Biochemist: A lone cysteine sits in a loop at the binding site of our target, a DUF7683 domain-containing protein from an unclassified Bradyrhizobium.

The target sequence is: MNAAHRLVGYDRQTELEKFEVAIPQRFLGEIRNVVRFDRDDPKATGCYQLTSEQARRIAGMVHRDRLPNGLDFFFEAYAANLDY

The starting binder is this nanobody: QVQLQESGGGLVAAGGSLRLSCAASGNISRILLTGWYRQAPGKERELVASIFLGSRLAYADSVKGRFTISRDNAKNTVYLAMASLKPEDTAVYYCAAVQNKQYVNPFNKRSDYDYWGQGTQVTVSS

Folding the sequences together gives this model.
């Protein structure tokens, strides 16, 4: 499935990925209540910056009760090449 | 306000290499996405490559395997390493950046960029 999603954390200082957890497709309905997807991106193929509350709510869906400090969190599809 | 300055363009023979640099200055915190675009005479500006933070990369099909985008956070500079250059790569190359947005899509050529550089000419002779 090329549309699988993840919660990912990037280090605020280095901008390198330091945290990742996969988000199963069955949670997308609940996630629409947490993150407003862009009108032009109904399948959430882009990168959505999360508040700490949004990140905690999404992490809770997959039973992650603590998130590392010092990261900026995003909801993203797994990477794919740019299509033309 | 962010200022972007491209450098590294020039004239090169087909098959050759160049490395473009895009230096960011000003209020540069939270630059999420940096992209390279190019525009040949008489053609529309097109996405060449983009880098989301220091990790997620996107490339146009026409440059995959030949061009590499990278970022040096300490220097606030994004690079485009271009190899195996072809005459059709001849264009003005522009750097562009997105800052402080809740949503960005590095894979959509319709992404709205907040800042643009002045451009640097790349000319590939046959």
């Amino acid at each position: 499935m090329n549309a699988a999603h993840r919660l990912v954390g990037y280090d605020r200082q280095t901008e390198l990925e330091k945290f990742e957890v996969a988000i199963p497709q069955r949670f997308l309905g609940e996630i629409r209540n947490v993150v407003r997807f862009d009108r032009d991106d109904p399948k959430a193929t882009g990168c959505y910056q999360l508040t700490s509350e949004q990140a905690r709510r999404i992490a809770g869906m997959v039973h992650r009760d603590r998130l590392p400090n010092g990261l900026d969190f995003f909801f993203e599809a797994y990477a794919a090449n740019l299509d033309y | 306000q962010v200022q972007l300055q491209e450098s590294g363009g020039g004239l090169v023979a087909a098959g050759g290499s160049l490395r473009l640099s895009c230096a960011a200055s000003g209020n540069i915190s939270r630059i999420l996405l940096t992209g390279w675009y190019r525009q040949a005479p008489g053609k529309e500006r097109e996405l060449v490559a983009s880098i989301f933070l220091g990790s997620r990369l996107a490339y146009a099909d026409s440059v995959k395997g030949r061009f590499t985008i990278s970022r040096d956070n300490a220097k606030n500079t994004v690079y485009l390493a271009m190899a195996s250059l072809k005459p059709e790569d001849t264009a003005v190359y522009y750097c562009a950046a997105v800052q402080n947005k809740q949503y960005v899509n590095p894979f959509n050529k319709r992404s709205d960029y907040d800042y643009w550089g002045q451009g640097t000419q790349v000319t590939v002779s046959s």

How do they meet?

Structural biologist: Every contact and outcome here reflects a computed picture of the interface rather than a laboratory measurement. Numbering runs sequentially along each chain, not by an antibody scheme. The binder's CDR1 reaches target Q49 and D72, CDR2 covers the strand residues Y10 and F74, and CDR3 follows the loop carrying that cysteine, C47. Each round modifies the best design so far, the template.

Biochemist: Would you expect F to M at position 52 to loosen the binder's hold?

Structural biologist: Yes, the predicted hold loosens. In CDR2, F52 rests against target Y10, C47 and F74, whereas the methionine variant has no reliable placement. A flexible chain probably substitutes poorly for a flat ring among aromatic neighbours.

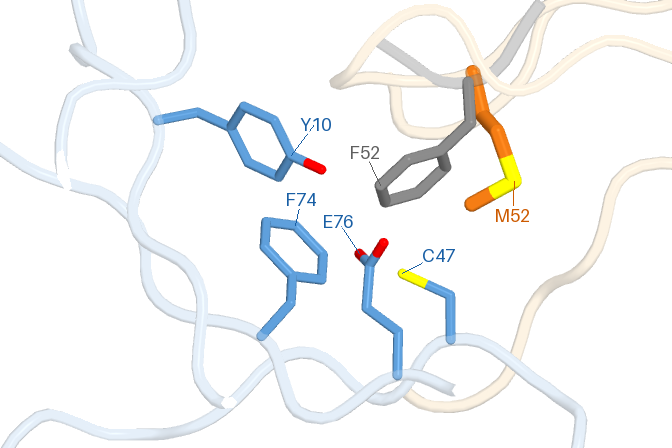
F to M at position 52, with the old side chain gray, the new one orange, and target Y10, C47, F74 and E76 blue. The close-ups each come from a single predicted structure, whose polar contacts are dashed; the text counts only contacts that most of the models share.

Biochemist: Does combining I to T at position 28, S to R at 29, R to N at 56 and K to R at 101 enhance affinity?

Structural biologist: Yes, predicted affinity rises, and this becomes the template. Binder R56 forms a salt bridge with target E76 but lies near the positive R6. N56 hydrogen-bonds to E76 instead, plausibly easing repulsion, and binder S55 gains a bond to R6. Binder R29 and R101 only graze the target, and T28 makes no steady contact. This round cannot apportion the credit.

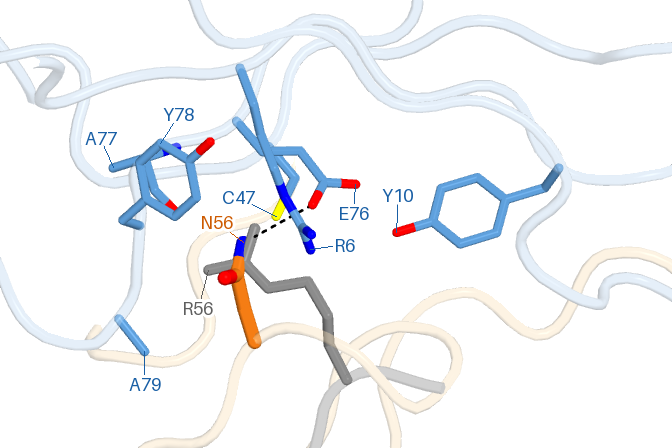
R to N at position 56, with target residues including R6, E76, A77 and A79.

Biochemist: On this template, does F to M at position 52 weaken or strengthen the association?

Structural biologist: It weakens the modelled association. Methionine keeps target C47 but gives up Y10, F74 and E76, while binder S55 and N56 lose their hydrogen bonds to the target. The ring seems to support the surrounding CDR2 contacts, and it stays.

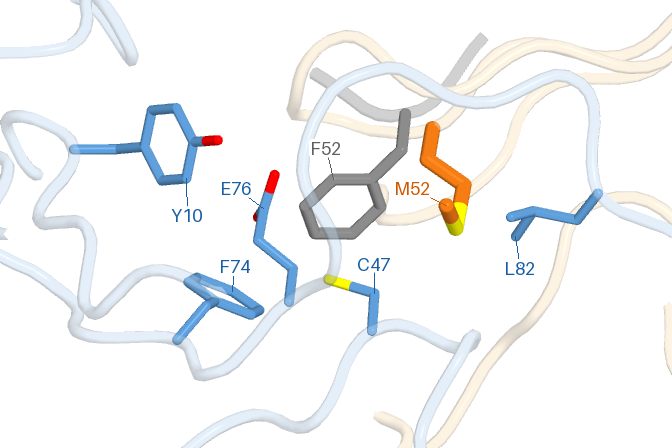
F to M at position 52, near target Y10, C47, F74 and E76.

Biochemist: Would R to G at position 30 loosen the hold?

Structural biologist: Yes, a looser hold is predicted. In CDR1, R30 forms a salt bridge with target D72, a hydrogen bond to Q49 and a backbone bond to E15. Glycine merely brushes E15, so losing the long, charged side chain is the likely cost.

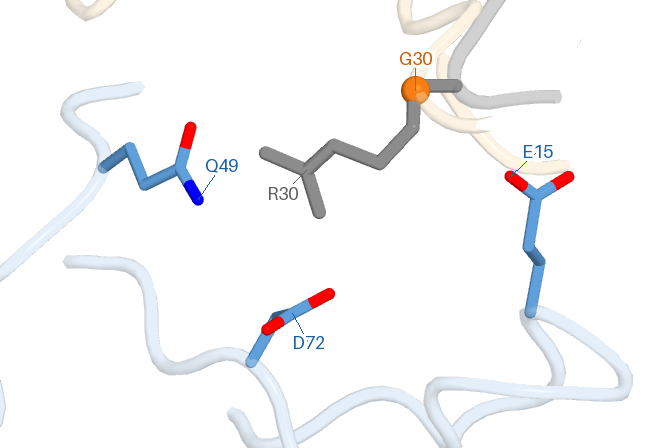
R to G at position 30, with target E15, Q49 and D72.

Biochemist: Does L to F at position 53 improve on the template's affinity?

Structural biologist: No, computed affinity is comparable, so leucine stays. Both side chains lie against target Y10 and F74. The ring also reaches E15, apparently without net benefit.

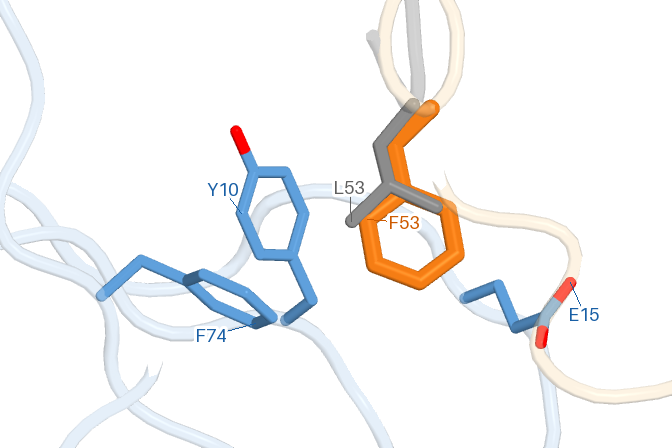
L to F at position 53, beside target Y10, E15 and F74.

Biochemist: Does L to T at position 32 weaken or strengthen the association?

Structural biologist: It is predicted to weaken it. L32 in CDR1 leans on target F74, and the threonine variant cannot be placed with confidence. A shorter, more polar side chain probably covers that ring less well.

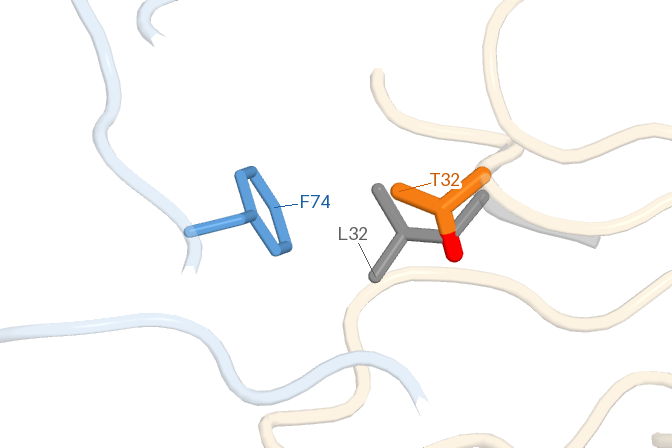
L to T at position 32, beside target F74.

Biochemist: Take R to T at position 29, R to L at 30, L to I at 53 and N to W at 105. Would you expect a looser hold?

Structural biologist: Yes, far looser in the prediction, with no dependable binding arrangement. The replacements remove the side chains linking binder R30 to target D72 and binder N105 to target T45. Either loss could matter, but no single replacement can be blamed.

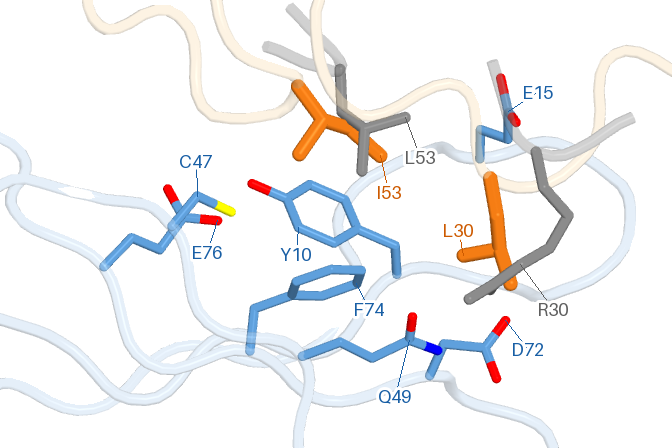
R to L at position 30 and L to I at 53, with target residues including Y10, E15, D72 and F74.

Biochemist: Does R to Y at position 30 enhance affinity?

Structural biologist: No, predicted affinity falls. Tyrosine keeps the backbone bond to target E15 and both touches and hydrogen-bonds to D72, but the salt bridge and Q49 bond disappear. A neutral hydrogen-bond donor seems an incomplete substitute for a positive charge here.

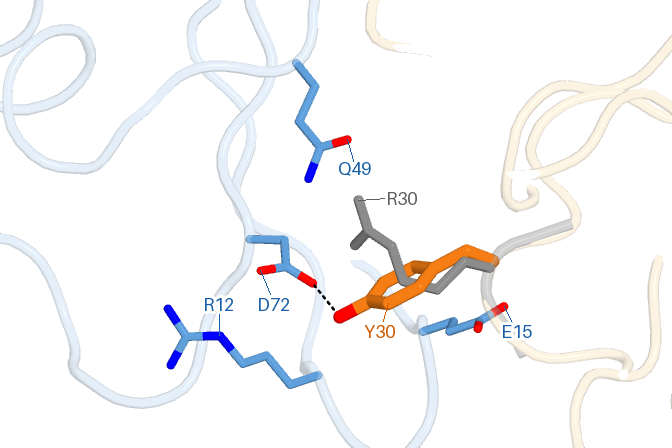
R to Y at position 30, with target R12, E15, Q49 and D72.

Biochemist: Which way does the association move with S to G at position 55, Q to G at 102, P to G at 106 and R to E at 110?

Structural biologist: It weakens in the prediction, and the pose becomes uncertain. In the template, S55 bonds to target R6 and Y10, Q102 pairs backbones with Q49, and P106 touches C47; R110 has no steady partner. The glycines may make the binder's loops too flexible, though the individual effects are unresolved.

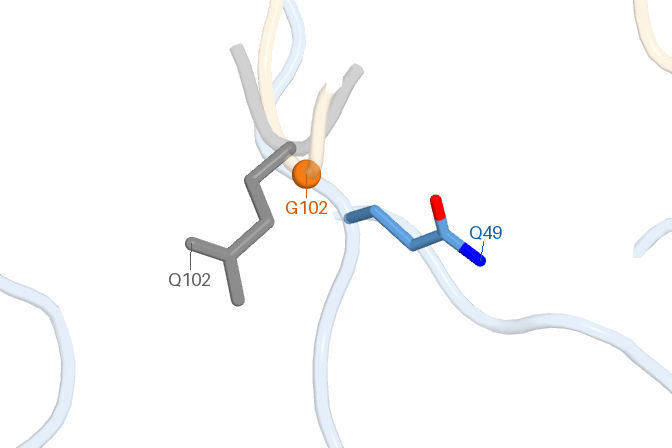
Q to G at position 102, beside target Q49.

Biochemist: Should F to W at position 107 loosen the hold?

Structural biologist: No, the modelled hold is about the same, and phenylalanine stays. F107 in CDR3 touches target L82. Tryptophan adds T45, D83 and Y84, including a backbone hydrogen bond to Y84. The extra contacts don't explain the unchanged outcome, although a mobile target terminus might offer little reward.

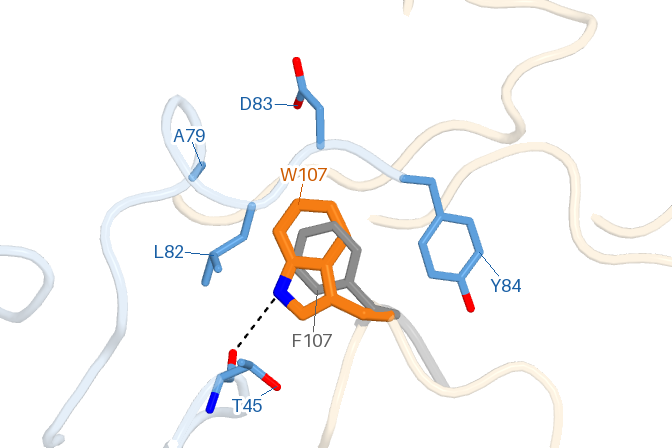
F to W at position 107, near target T45, L82, D83 and Y84.

Biochemist: Is affinity enhanced by R to S at position 29?

Structural biologist: No, it is predicted to diminish. Arginine skims target R12, Q13 and E15, and serine only E15. Binder N56 also loses its bond to E76, and P106 its contact with C47. This reversal suggests that R29 contributes to the earlier combined gain, perhaps indirectly.

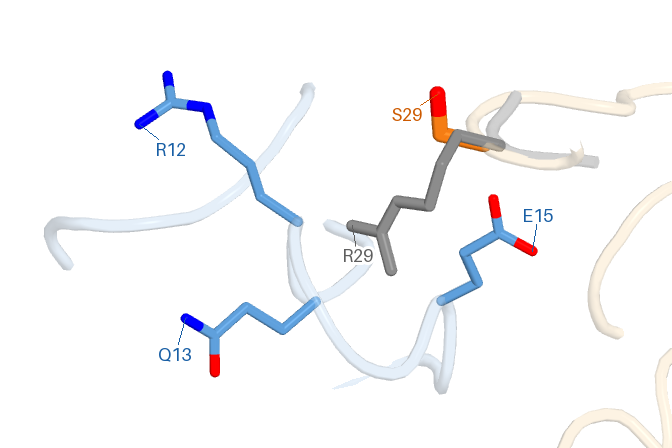
R to S at position 29, with target R12, Q13 and E15.

Biochemist: Does V to F at position 104 strengthen or weaken the association?

Structural biologist: The computed association weakens. This CDR3 position keeps its backbone pairing with target C47, and the ring adds packing there, but binder S55 loses its bonds to R6 and Y10. The added bulk may displace CDR2.

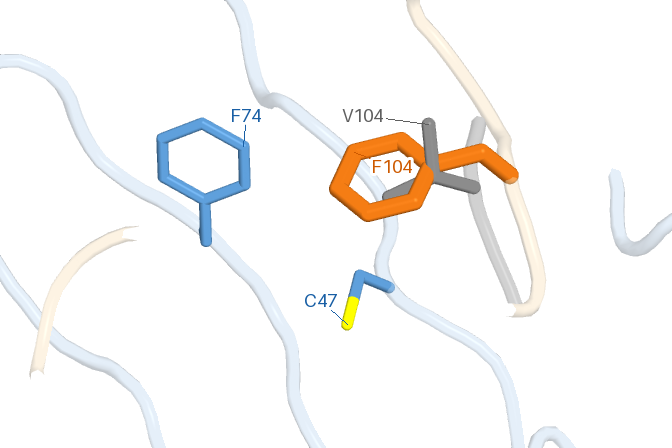
V to F at position 104, beside target C47 and F74.

Biochemist: Would you expect L to W at position 32 to loosen the hold?

Structural biologist: No, the predicted hold tightens, and W32 joins the template. Leucine touches only target F74, while tryptophan spans Q49, D72 and F74 and hydrogen-bonds to Q49. Its broad ring with a polar NH seems suited to this mixed aromatic and polar patch. Elsewhere, binder N56 trades its E76 bond for contact with L82, and P106 leaves C47.

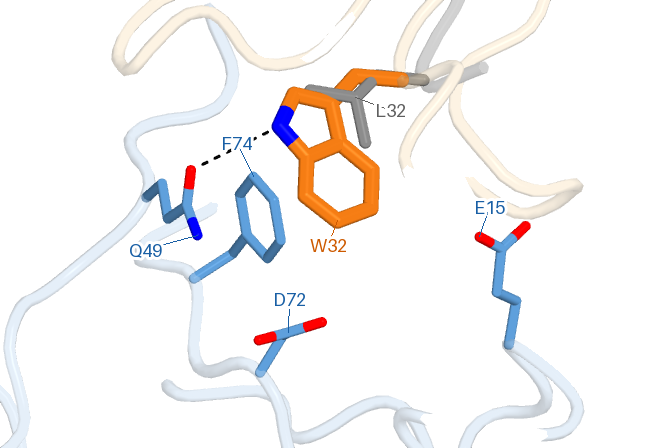
L to W at position 32, with target E15, Q49, D72 and F74.

Biochemist: Does L to I at position 53, on its own, enhance affinity?

Structural biologist: Yes, modelled affinity improves, and I53 is carried forward. Leucine here touches target Y10 and E15, isoleucine only E15, and binder N73 loses its bond to the T14 backbone. Those contacts don't explain the gain. Branching nearer the backbone might suit the loop's shape.

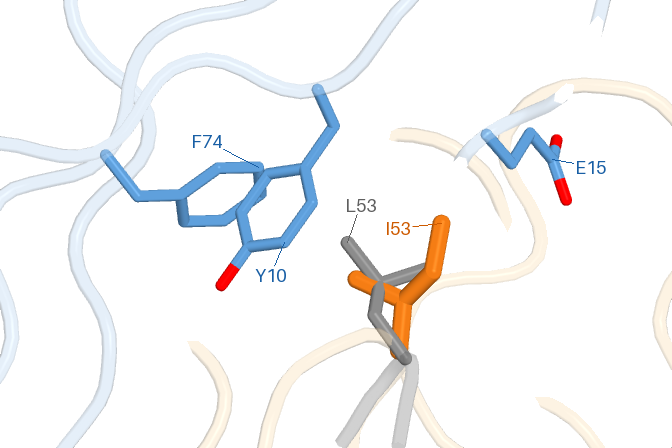
L to I at position 53, beside target Y10, E15 and F74.

Biochemist: Is the association weaker or stronger with I to L at position 53, G to L at 54, S to L at 55 and Y to G at 103?

Structural biologist: Far weaker, by prediction, with no trustworthy pose. The binder loses the Y103 ring that lies against target D38, D41 and Y48, along with the S55 hydroxyl near R6. Leucine at 54 may crowd target Y10, and the previous replacement is undone. Any of these could contribute.

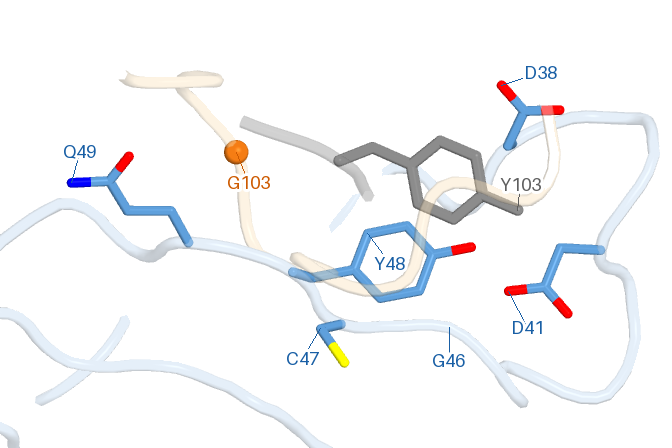
Y to G at position 103, laid onto the earlier design's pose, near target D38, D41 and Y48.

Biochemist: Would W to L at position 32 loosen the hold?

Structural biologist: Yes, the expected hold is much looser. Leucine retains target F74 but loses Q49 and D72, and binder N105 loses its bond to T45. New hydrogen bonds from binder R29 and R30 apparently fail to compensate, which supports the value of tryptophan's wider reach.

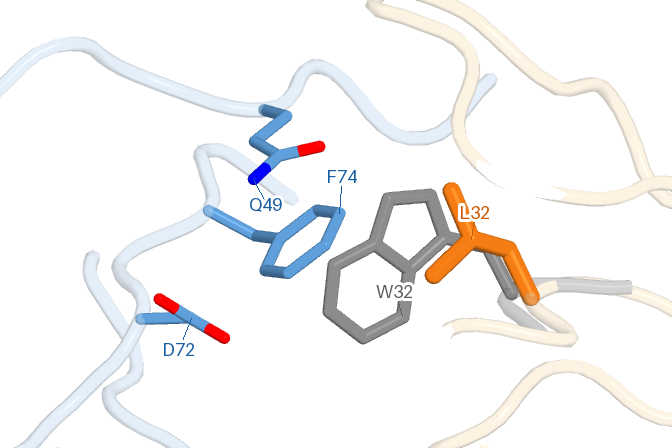
W to L at position 32, with target Q49, D72 and F74.

Biochemist: Does R to G at position 30 enhance affinity over the present template?

Structural biologist: No, predicted affinity drops sharply. The backbone bond to target E15 survives, and glycine removes a positive charge near target R12, but the D72 salt bridge goes. That pairing appears to outweigh the nearby repulsion.

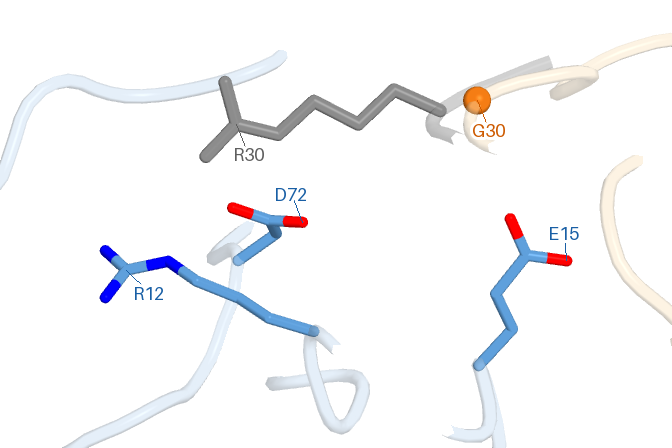
R to G at position 30, with target R12, E15 and D72.

Biochemist: With W32 and I53 in the binder, does F to M at position 52 weaken or strengthen the association?

Structural biologist: It greatly weakens the modelled association. Methionine again keeps only target C47. Binder W32 also loses D72, S55 loses R6, and N56 loses C47, suggesting that the phenyl ring helps seat both CDR1 and CDR2.

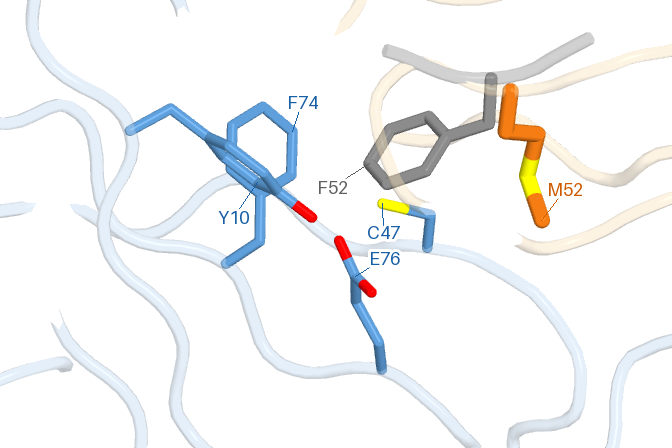
F to M at position 52, among target Y10, C47, F74 and E76.

Biochemist: Would you expect I to W at position 53 to loosen the hold?

Structural biologist: Yes, the predicted hold loosens greatly. Tryptophan keeps target E15 and adds Y10, while binder N56 loses C47. The contacts alone hardly explain so large a loss, but the bulky ring may shift the loop.

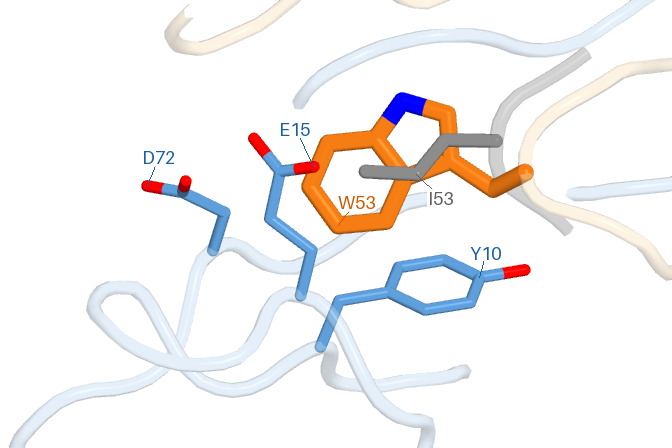
I to W at position 53, near target Y10, E15 and D72.

Biochemist: Which design comes out best overall?

Structural biologist: The one carrying I to T at position 28, S to R at 29, L to W at 32, L to I at 53, R to N at 56 and K to R at 101. It is predicted to bind far better than the start, with moderate confidence in its interface.

Its sequence is: QVQLQESGGGLVAAGGSLRLSCAASGNTRRIWLTGWYRQAPGKERELVASIFIGSNLAYADSVKGRFTISRDNAKNTVYLAMASLKPEDTAVYYCAAVQNRQYVNPFNKRSDYDYWGQGTQVTVSS

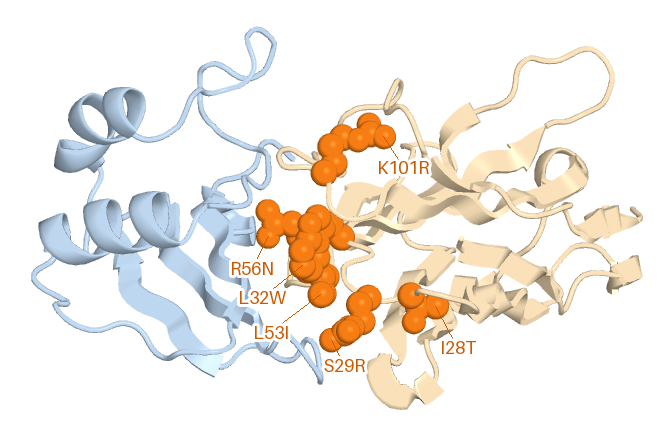
The final complex, with the target pale blue, the binder pale orange and side chains that differ from the start as orange spheres.

Biochemist: So what does this target want from a binder?

Structural biologist: The predictions favor a phenyl ring at binder position 52 against target Y10, C47, F74 and E76, tryptophan at 32 across Q49, D72 and F74, and a positive arginine at 30 paired with D72. They also prefer isoleucine at 53 and arginine over serine at 29, for less obvious reasons.

Around these, the best design keeps binder S55 bonded to target R6 and framework R71 paired with E15. In CDR3, Q102 and V104 pair backbones with target Q49 and C47, while Y103 covers D38, D41 and Y48. The separate worth of those contacts is untested.

The predictions argue against methionine at 52, smaller side chains at 32, uncharged ones at 30, tryptophan at 53 and phenylalanine at 104. They favor added bulk where its shape and polarity suit the target, as at 32, and extra contact alone is no assurance of a gain.